# Fitting a nanobody to an Mth938-like domain

An exposed aromatic ring poses a chemical problem when it lies among acidic side chains and open stretches of backbone. A binder has to cover the nonpolar surface while leaving the nearby polar groups either solvated or paired with a partner. The target here, an Mth938-like domain-containing protein from Alphaproteobacteria, presented such a site to a 116-residue nanobody. All structures were modelled, so every effect on binding is a prediction rather than a measurement.

Target sequence: MKPRFEGQPALEAYGDGGFRLNGQRFEGSLIVTPVGVYPWDLTSVSGITPESLAPVVEAAGAFDFLIVGTGEHMASLPGAALARLTSLAIFPDVMATGPACRTYNLMLSENRRVAAALIAVA

Starting nanobody: QLQLVESGGGLVQAGGSMRLSCAASGSIDGYIWGWHRQAPGKQRELVAAILGERTIYDDSVKGRFTISRDNTKNTVYLQMNSLKVEDTAVYYCARRARGSPYEWYWGQGTQVTVSS

The predicted pose of the binder on its target:
Amino acid sequence: MKPRFEGQPALEAYGDGGFRLNGQRFEGSLIVTPVGVYPWDLTSVSGITPESLAPVVEAAGAFDFLIVGTGEHMASLPGAALARLTSLAIFPDVMATGPACRTYNLMLSENRRVAAALIAVA
Amino acid sequence: QLQLVESGGGLVQAGGSMRLSCAASGSIDGYIWGWHRQAPGKQRELVAAILGERTIYDDSVKGRFTISRDNTKNTVYLQMNSLKVEDTAVYYCARRARGSPYEWYWGQGTQVTVSS
């Protein structure tokens, strides 16, 4: 498990294959939950598996909303991943990564219990 | 102490409809509520869940089942339409505990039997 931040960080930037959080650059796709920030070792929506969502599943009691950023364009989640989330009563909001970052930041600023799983974009 | 009482189950012919009710001893607002079912010889599975105005459904029941709530009656409902024999199961109402991804507070269950 990657180091946790004090307080759940907002997304300061996205693009060029990564994200900025807490003034730090993170390369690649990312999962952000109330209990930690984790690398997400995939580059496209087709790579999303139930196993790849383990940090989301482990944190499910800590959030009410999951924002999923699918990359440059909105895409559907693979059926197995959606079935895993559904089985745990996790309510995903699926959109392109740019809008996902903005939605995550808005919900976080409203003190909503939110997690995000974000595919990096260029 | 949270108490959940399911009602509305019974015998129904395939193609028919049935509504299950889950009466809670306290306010239902602000929590994730779910209906689960357990068919003979199978594991308990989520069929539908609700949080505020948002709902999700297992693929096997989409378009046929509707979860809803009435905060004034502290009641969660499952409307089941176009019932199939494979919908036969014990149906459990449940509320999600906060702070644990796998903890649910369960009702006692109500039997639904769909005959062909």
């Amino acid at each position: 498990m990657k180091p946790r931040f004090e307080g759940q960080p907002a997304l300061e930037a996205y693009g060029d294959g990564g994200f900025r959080l807490n003034g730090q650059r993170f390369e690649g796709s990312l999962i952000v939950t109330p209990v930690g920030v984790y690398p997400w070792d995939l580059t496209s929506v087709s790579g999303i598996t139930p196993e790849s969502l383990a940090p989301v599943v482990e944190a499910a009691g800590a959030f009410d909303f999951l924002i999923v950023g699918t990359g440059e364009h909105m895409a559907s989640l693979p059926g197995a991943a959606l079935a895993r989330l559904t089985s745990l009563a996790i309510f995903p909001d699926v959109m392109a990564t740019g809008p996902a970052c903005r939605t995550y930041n808005l919900m976080l600023s409203e003190n909503r219990r939110v997690a995000a799983a974000l595919i990096a974009v260029a | 102490q949270l108490q959940l009482v399911e009602s509305g189950g019974g015998l129904v012919q395939a193609g028919g409809s049935m509504r299950l009710s889950c009466a809670a001893s306290g306010s239902i607002d602000g929590y994730i509520w779910g209906w689960h079912r357990q068919a003979p010889g199978k594991q308990r599975e989520l069929v539908a869940a609700i949080l505020g105005e948002r709902t999700i459904y297992d693929d096997s029941v989409k378009g046929r089942f509707t979860i809803s709530r009435d905060n004034t009656k502290n009641t969660v409902y499952l409307q089941m339409n176009s019932l199939k024999v494979e919908d036969t199961a014990v149906y459990y109402c449940a509320r999600r505990a906060r702070g644990s991804p796998y903890e649910w507070y369960w009702g006692q269950g109500t039997q639904v039997t769909v005959s062909s």

Numbering is sequential along each chain and follows no antibody scheme. Target residues are always labelled as such, and all others belong to the nanobody.

In the starting model, I32, A49, L51, R54 and I56 gathered around target F91, while L46, A49, I56 and W104 met target A89. R54 formed a salt bridge with target D93, and R96 hydrogen-bonded to the backbone of target L88. Each variant was built on the best design so far, called the parent sequence, and compared with it.

1. The T55S, P101Q and W104F variant was predicted to underperform the parent sequence in binding by a wide margin. W104 in CDR3 had rested on target A89, T55 had only grazed target F91, and P101 had no lasting contact. The smaller ring at 104 may have covered less surface, but the variant could not be placed reliably, and no substitution could be singled out.

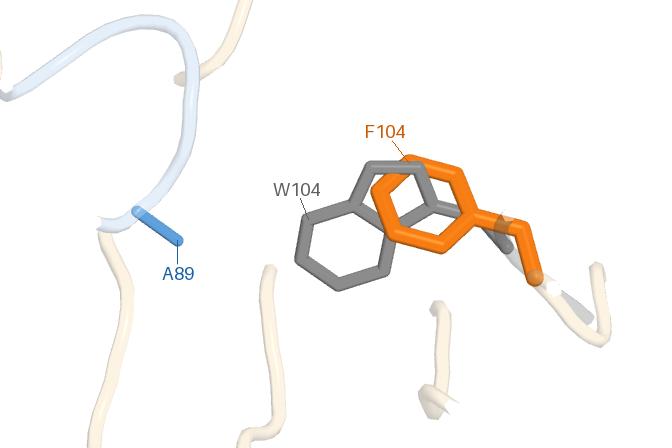
W104F is overlaid on the parent's pose beside target A89, with the old side chain gray, the new one orange and the target blue. In every panel, a dashed line is a polar contact in that particular model; some don't hold up in repeat predictions, and the text doesn't count them.

2. With R54M, T55F and S100T, the modelled interaction was strongly disfavoured. R54 in CDR2 had lain against target F65 and F91, bonded to the latter's backbone and paired with target D93. Methionine can supply packing but no charge, a plausible cost, although the other substitutions may have contributed. No dependable pose emerged.

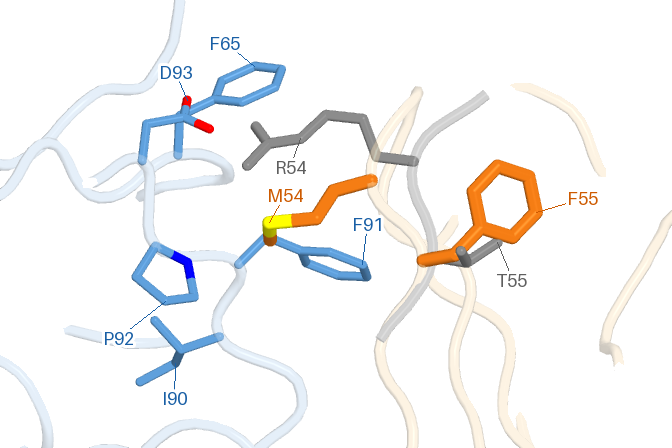
R54M and T55F are overlaid on the parent's pose near target F65, F91 and D93.

3. Against the target, the A49Y and R98E variant performed far worse than the parent sequence in the predictions. A49 in CDR2 had sat against target A89 and F91, where tyrosine may have lacked room. R98 had been close to the like charge of target R113, so glutamate might have relieved a repulsion, but any benefit was hidden in a variant with no credible pose.

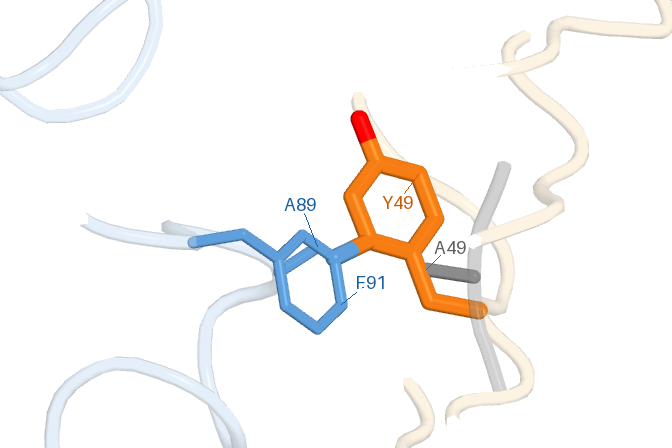
A49Y is shown with target A89 and F91.

4. After W33M and I56D, the predicted affinity was much lower. I56 in CDR2 had touched target T86, A89 and F91, and burying a carboxylate on that largely nonpolar patch would probably be costly. W33 had no consistent target contact but may have supported the nanobody's own structure. The new arrangement remained unresolved.

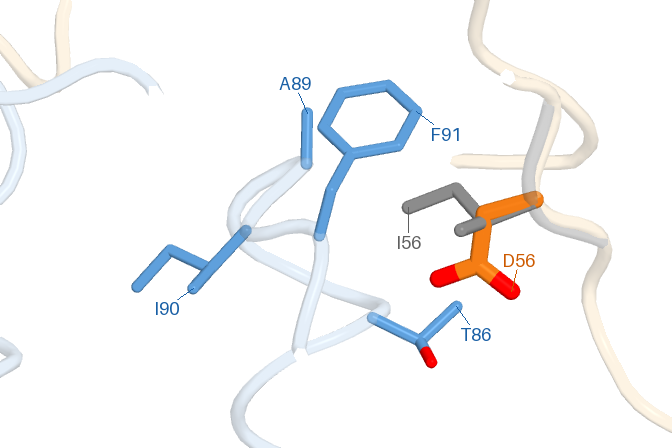
I56D is overlaid on the parent's pose near target T86, A89 and F91.

5. The R54Y and I56Y variant underperformed the parent sequence in computed binding. Tyrosine at 54 could not keep the salt bridge to target D93, and at 56 it put a broad ring where isoleucine had met target T86, A89 and F91. Either could have hurt, and the model was too uncertain to show new contacts.

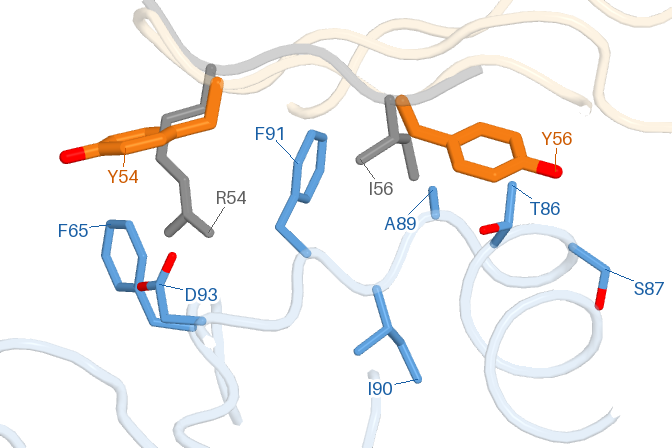
R54Y and I56Y are overlaid on the parent's pose near target F65, T86, A89, F91 and D93.

6. Under S100R, interaction with the target was predicted to be disfavoured. S100 in CDR3 had made no persistent contact, and the variant had no trustworthy pose, so the contacts did not explain the loss.

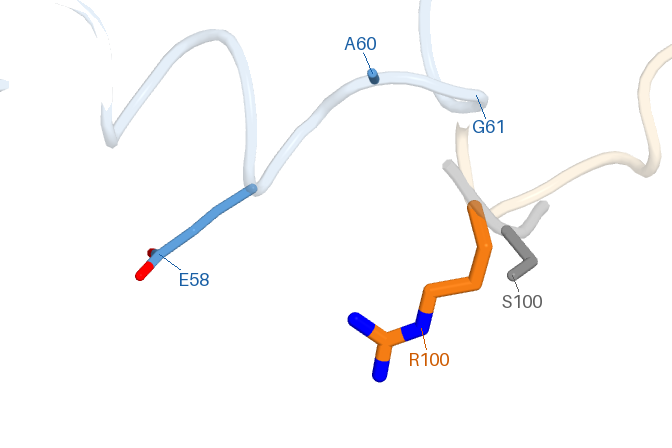
S100R is shown with target E58, A60 and G61.

7. The I56L variant performed better than the parent sequence in modelled binding. Leucine touched target T86, A89 and F91, just as isoleucine had. Elsewhere, Y102 gained a hydrogen bond to target R84, while R54 lost its bond to the backbone of target F91. Moving the side chain's branch point may have eased the fit while preserving size and hydrophobicity. I56L was carried forward.

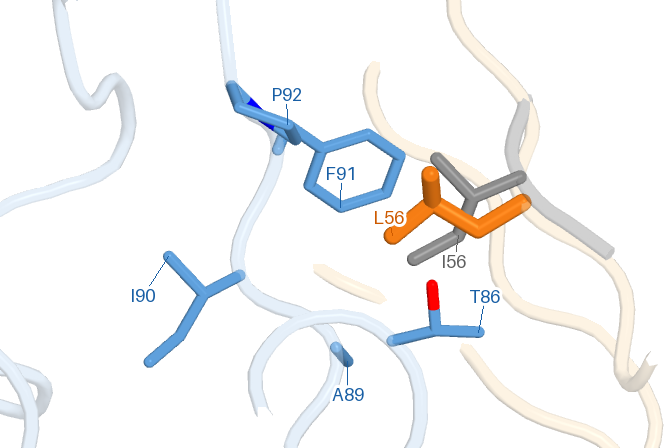
I56L is shown with target T86, A89 and F91.

8. After G52Y, A97G and S100R, the expected affinity was higher. Position 52 in CDR2, previously without a steady partner, now laid a tyrosine against target F65. G97 and R100 only brushed target G61, and G99 lost its backbone hydrogen bond to that residue. The added aromatic contact was a plausible source of the gain, though it was never tested alone. All three substitutions entered the parent sequence, including S100R, which had been unfavourable by itself in an earlier background.

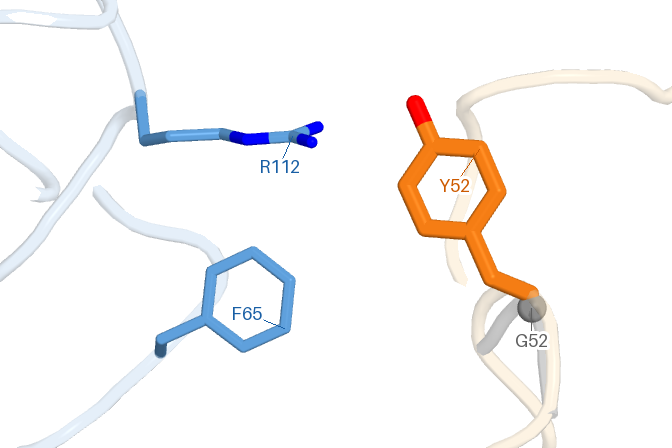
G52Y is shown with target F65 and R112.

9. The G99N and W104I variant's predicted binding fell far short of the parent sequence's. G99 had lightly touched target G61, and W104 had covered target A89. Asparagine may have restricted the CDR3 backbone, or isoleucine may have been a poor replacement for the broad indole ring. Without a reliable pose, both remained conjectures.

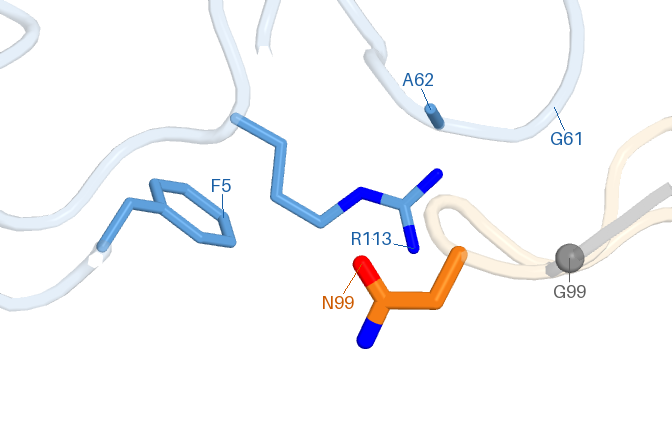
G99N is overlaid on the parent's pose near target F5, G61, A62 and R113.

10. With L51A, L56A and G97R, the computed interaction was heavily disfavoured. L51 had contacted target D64, F65 and F91, and L56 had covered target T86, A89 and F91. Shortening both leucines probably stripped much of the packing around that shared ring, while arginine added bulk near target G61. The complex could not be modelled with confidence.

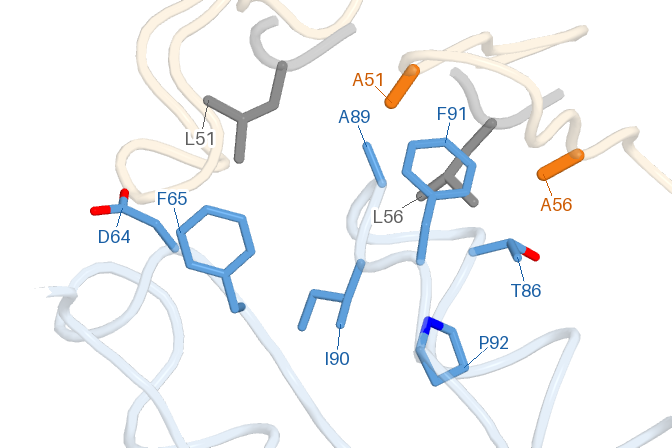
L51A and L56A are shown with target D64, F65, T86, A89 and F91.

11. Against the target, the L51G, Y57S and P101F variant was predicted to perform far worse than the parent sequence. Glycine removed the side chain that had reached target D64, F65 and F91. Y57 had skimmed target T86, and P101 had by now settled against target E58. Lost leucine packing would fit the result, but no clear pose emerged and the effects could not be separated.

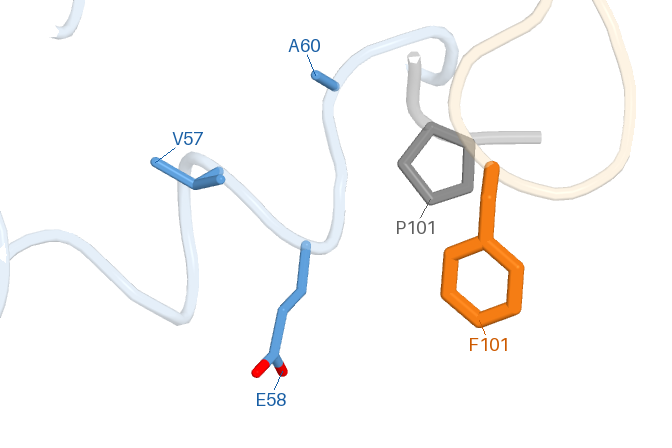
P101F is overlaid on the parent's pose near target V57, E58 and A60.

12. After R54G, the modelled affinity was much lower. The substitution removed both the packing against target F65 and F91 and the salt bridge to target D93, leaving no convincing pose. Because it came alone, it showed that R54 mattered to the prediction, though it did not distinguish lost charge from lost packing or added flexibility.

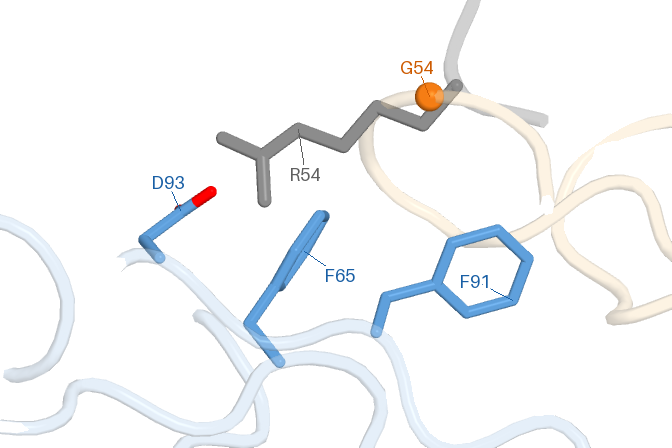
R54G is overlaid on the parent's pose near target F65, F91 and D93.

13. The D58T and E103D variant outperformed the parent sequence in predicted binding. Position 58 grazed target T86 before and after, and position 103 had no steady contact in either model, so direct contacts did not explain the gain. The effect may have been indirect: R54 gained a hydrogen bond to the backbone of target P92, and R96 and Y102 moved against target G61. Meanwhile R54, P101 and Y102 lost their packing on target F65, E58 and V57, respectively. Both substitutions were kept.

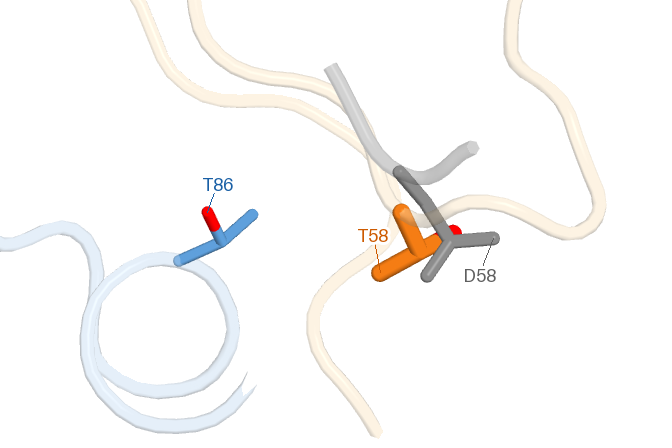
D58T is shown with target T86.

14. Under L56W, the predicted interaction was strongly disfavoured. Tryptophan still touched target T86 and F91 but no longer target A89, and the pose shifted. Although R54 regained target F65, I32 and L51 came away from target F91, and A49 from target A89. The large ring seemed to hold its neighbours off the surface.

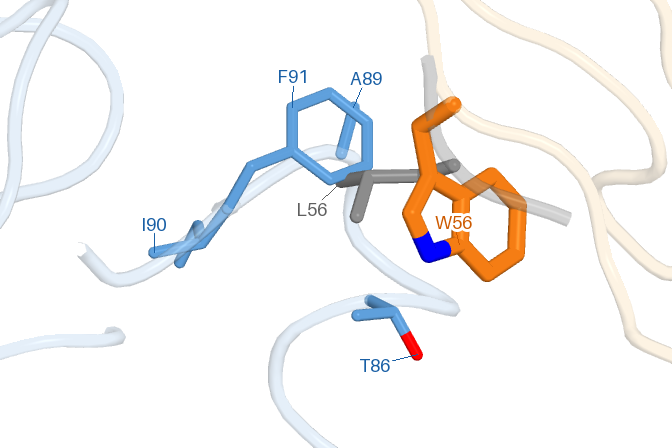
L56W is shown with target T86, A89 and F91.

15. The I32E, Y57A and R96G variant performed far worse than the parent sequence in computed binding. I32 in CDR1 had leaned on target F91, and R96 in CDR3 had hydrogen-bonded to the backbone of target A60 and L88. Y57 had made only glancing contact with target T86. A charge beside the aromatic ring and the loss of backbone bonds were both plausible penalties, but the variant's placement was uncertain.

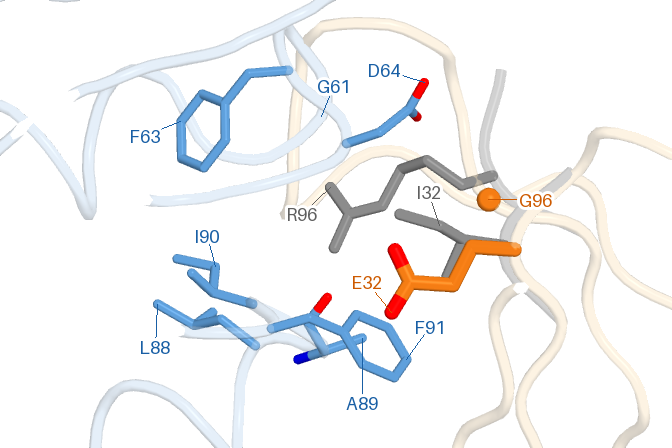
I32E and R96G are overlaid on the parent's pose near target G61, L88 and F91.

16. After L56F and Y102I, the expected affinity was much lower. Phenylalanine kept target T86 and F91 but lost target A89, and position 102 exchanged target G61 and A62 for target A60. I32, L46 and A49 lost contact with target F91, S87 and A89, respectively, and new backbone hydrogen bonds from R54 and R96 did not compensate. The resemblance to L56W suggested crowding at 56, though Y102I may have shared the blame.

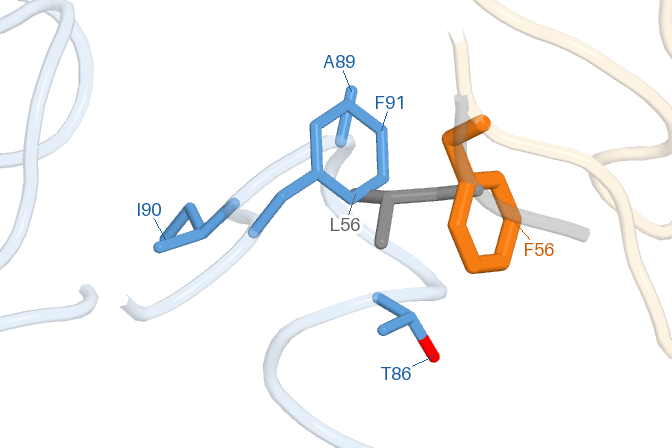
L56F is shown with target T86, A89 and F91.

17. The R54Y and G97P variant's modelled binding lagged far behind that of the parent sequence. R54 had engaged target F91, the backbone of target P92 and the charge of target D93, a combination tyrosine was unlikely to reproduce. Proline may also have distorted CDR3 near target G61. No well-defined pose was found.

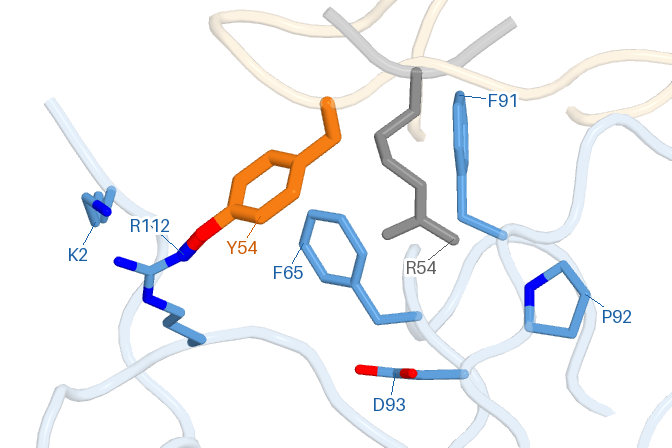
R54Y is shown with target F65, F91, P92 and D93.

18. With I50L, interaction with the target was predicted to be strongly disfavoured. I50 in CDR2 had scarcely reached target F91, and the variant had no reliable pose, so the contacts did not account for so large a loss. The β-branched isoleucine may have helped to position A49 and L51.

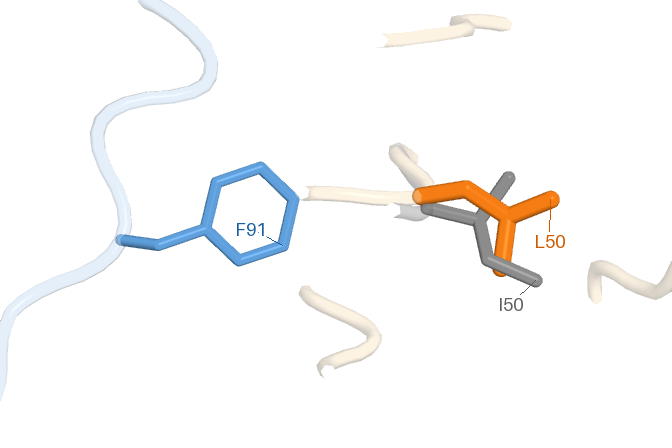
I50L is overlaid on the parent's pose beside target F91.

The best design overall was variant 13, which carried G52Y, I56L, D58T, A97G, S100R and E103D. Its predicted binding was far better than that of the starting nanobody, and its interface was modelled with moderate confidence.

Final nanobody: QLQLVESGGGLVQAGGSMRLSCAASGSIDGYIWGWHRQAPGKQRELVAAILYERTLYTDSVKGRFTISRDNTKNTVYLQMNSLKVEDTAVYYCARRGRGRPYDWYWGQGTQVTVSS

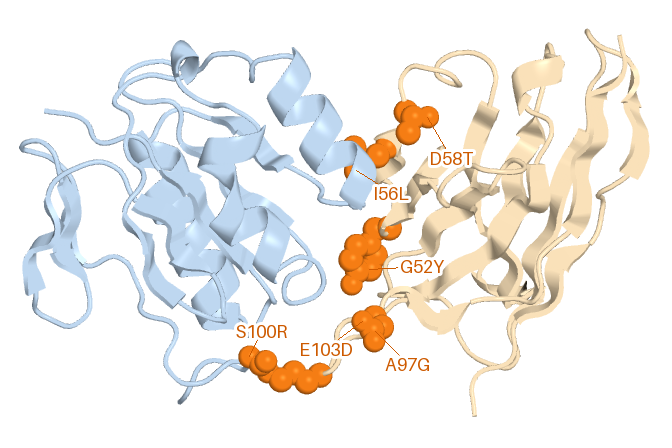
The final complex is shown with the target pale blue, the nanobody pale orange and the side chains that differ from the start as orange spheres.

For this target, the predictions favoured a close-fitting nonpolar surface around target F91 and A89, supplied by I32, L46, A49, L51, L56 and W104. The clearest preference was for a medium-sized aliphatic side chain at 56, where leucine improved on isoleucine and tryptophan disrupted neighbouring contacts. At the polar edge, they favoured arginine at 54, which could both pack on target F91 and pair with target D93. Tyrosine at 52 against target F65 and arginine at 96 against the target backbone also featured in the best design, though their roles, like those of most nonpolar positions, were tested only alongside other substitutions.

The predictions argued against aromatic bulk at 49 or 56, acidic residues at 32 or 56, and shortening L51 or W104, mostly on the evidence of combined substitutions. Single substitutions supported keeping R54 and also I50, where even a conservative change with little direct target contact carried a large predicted cost.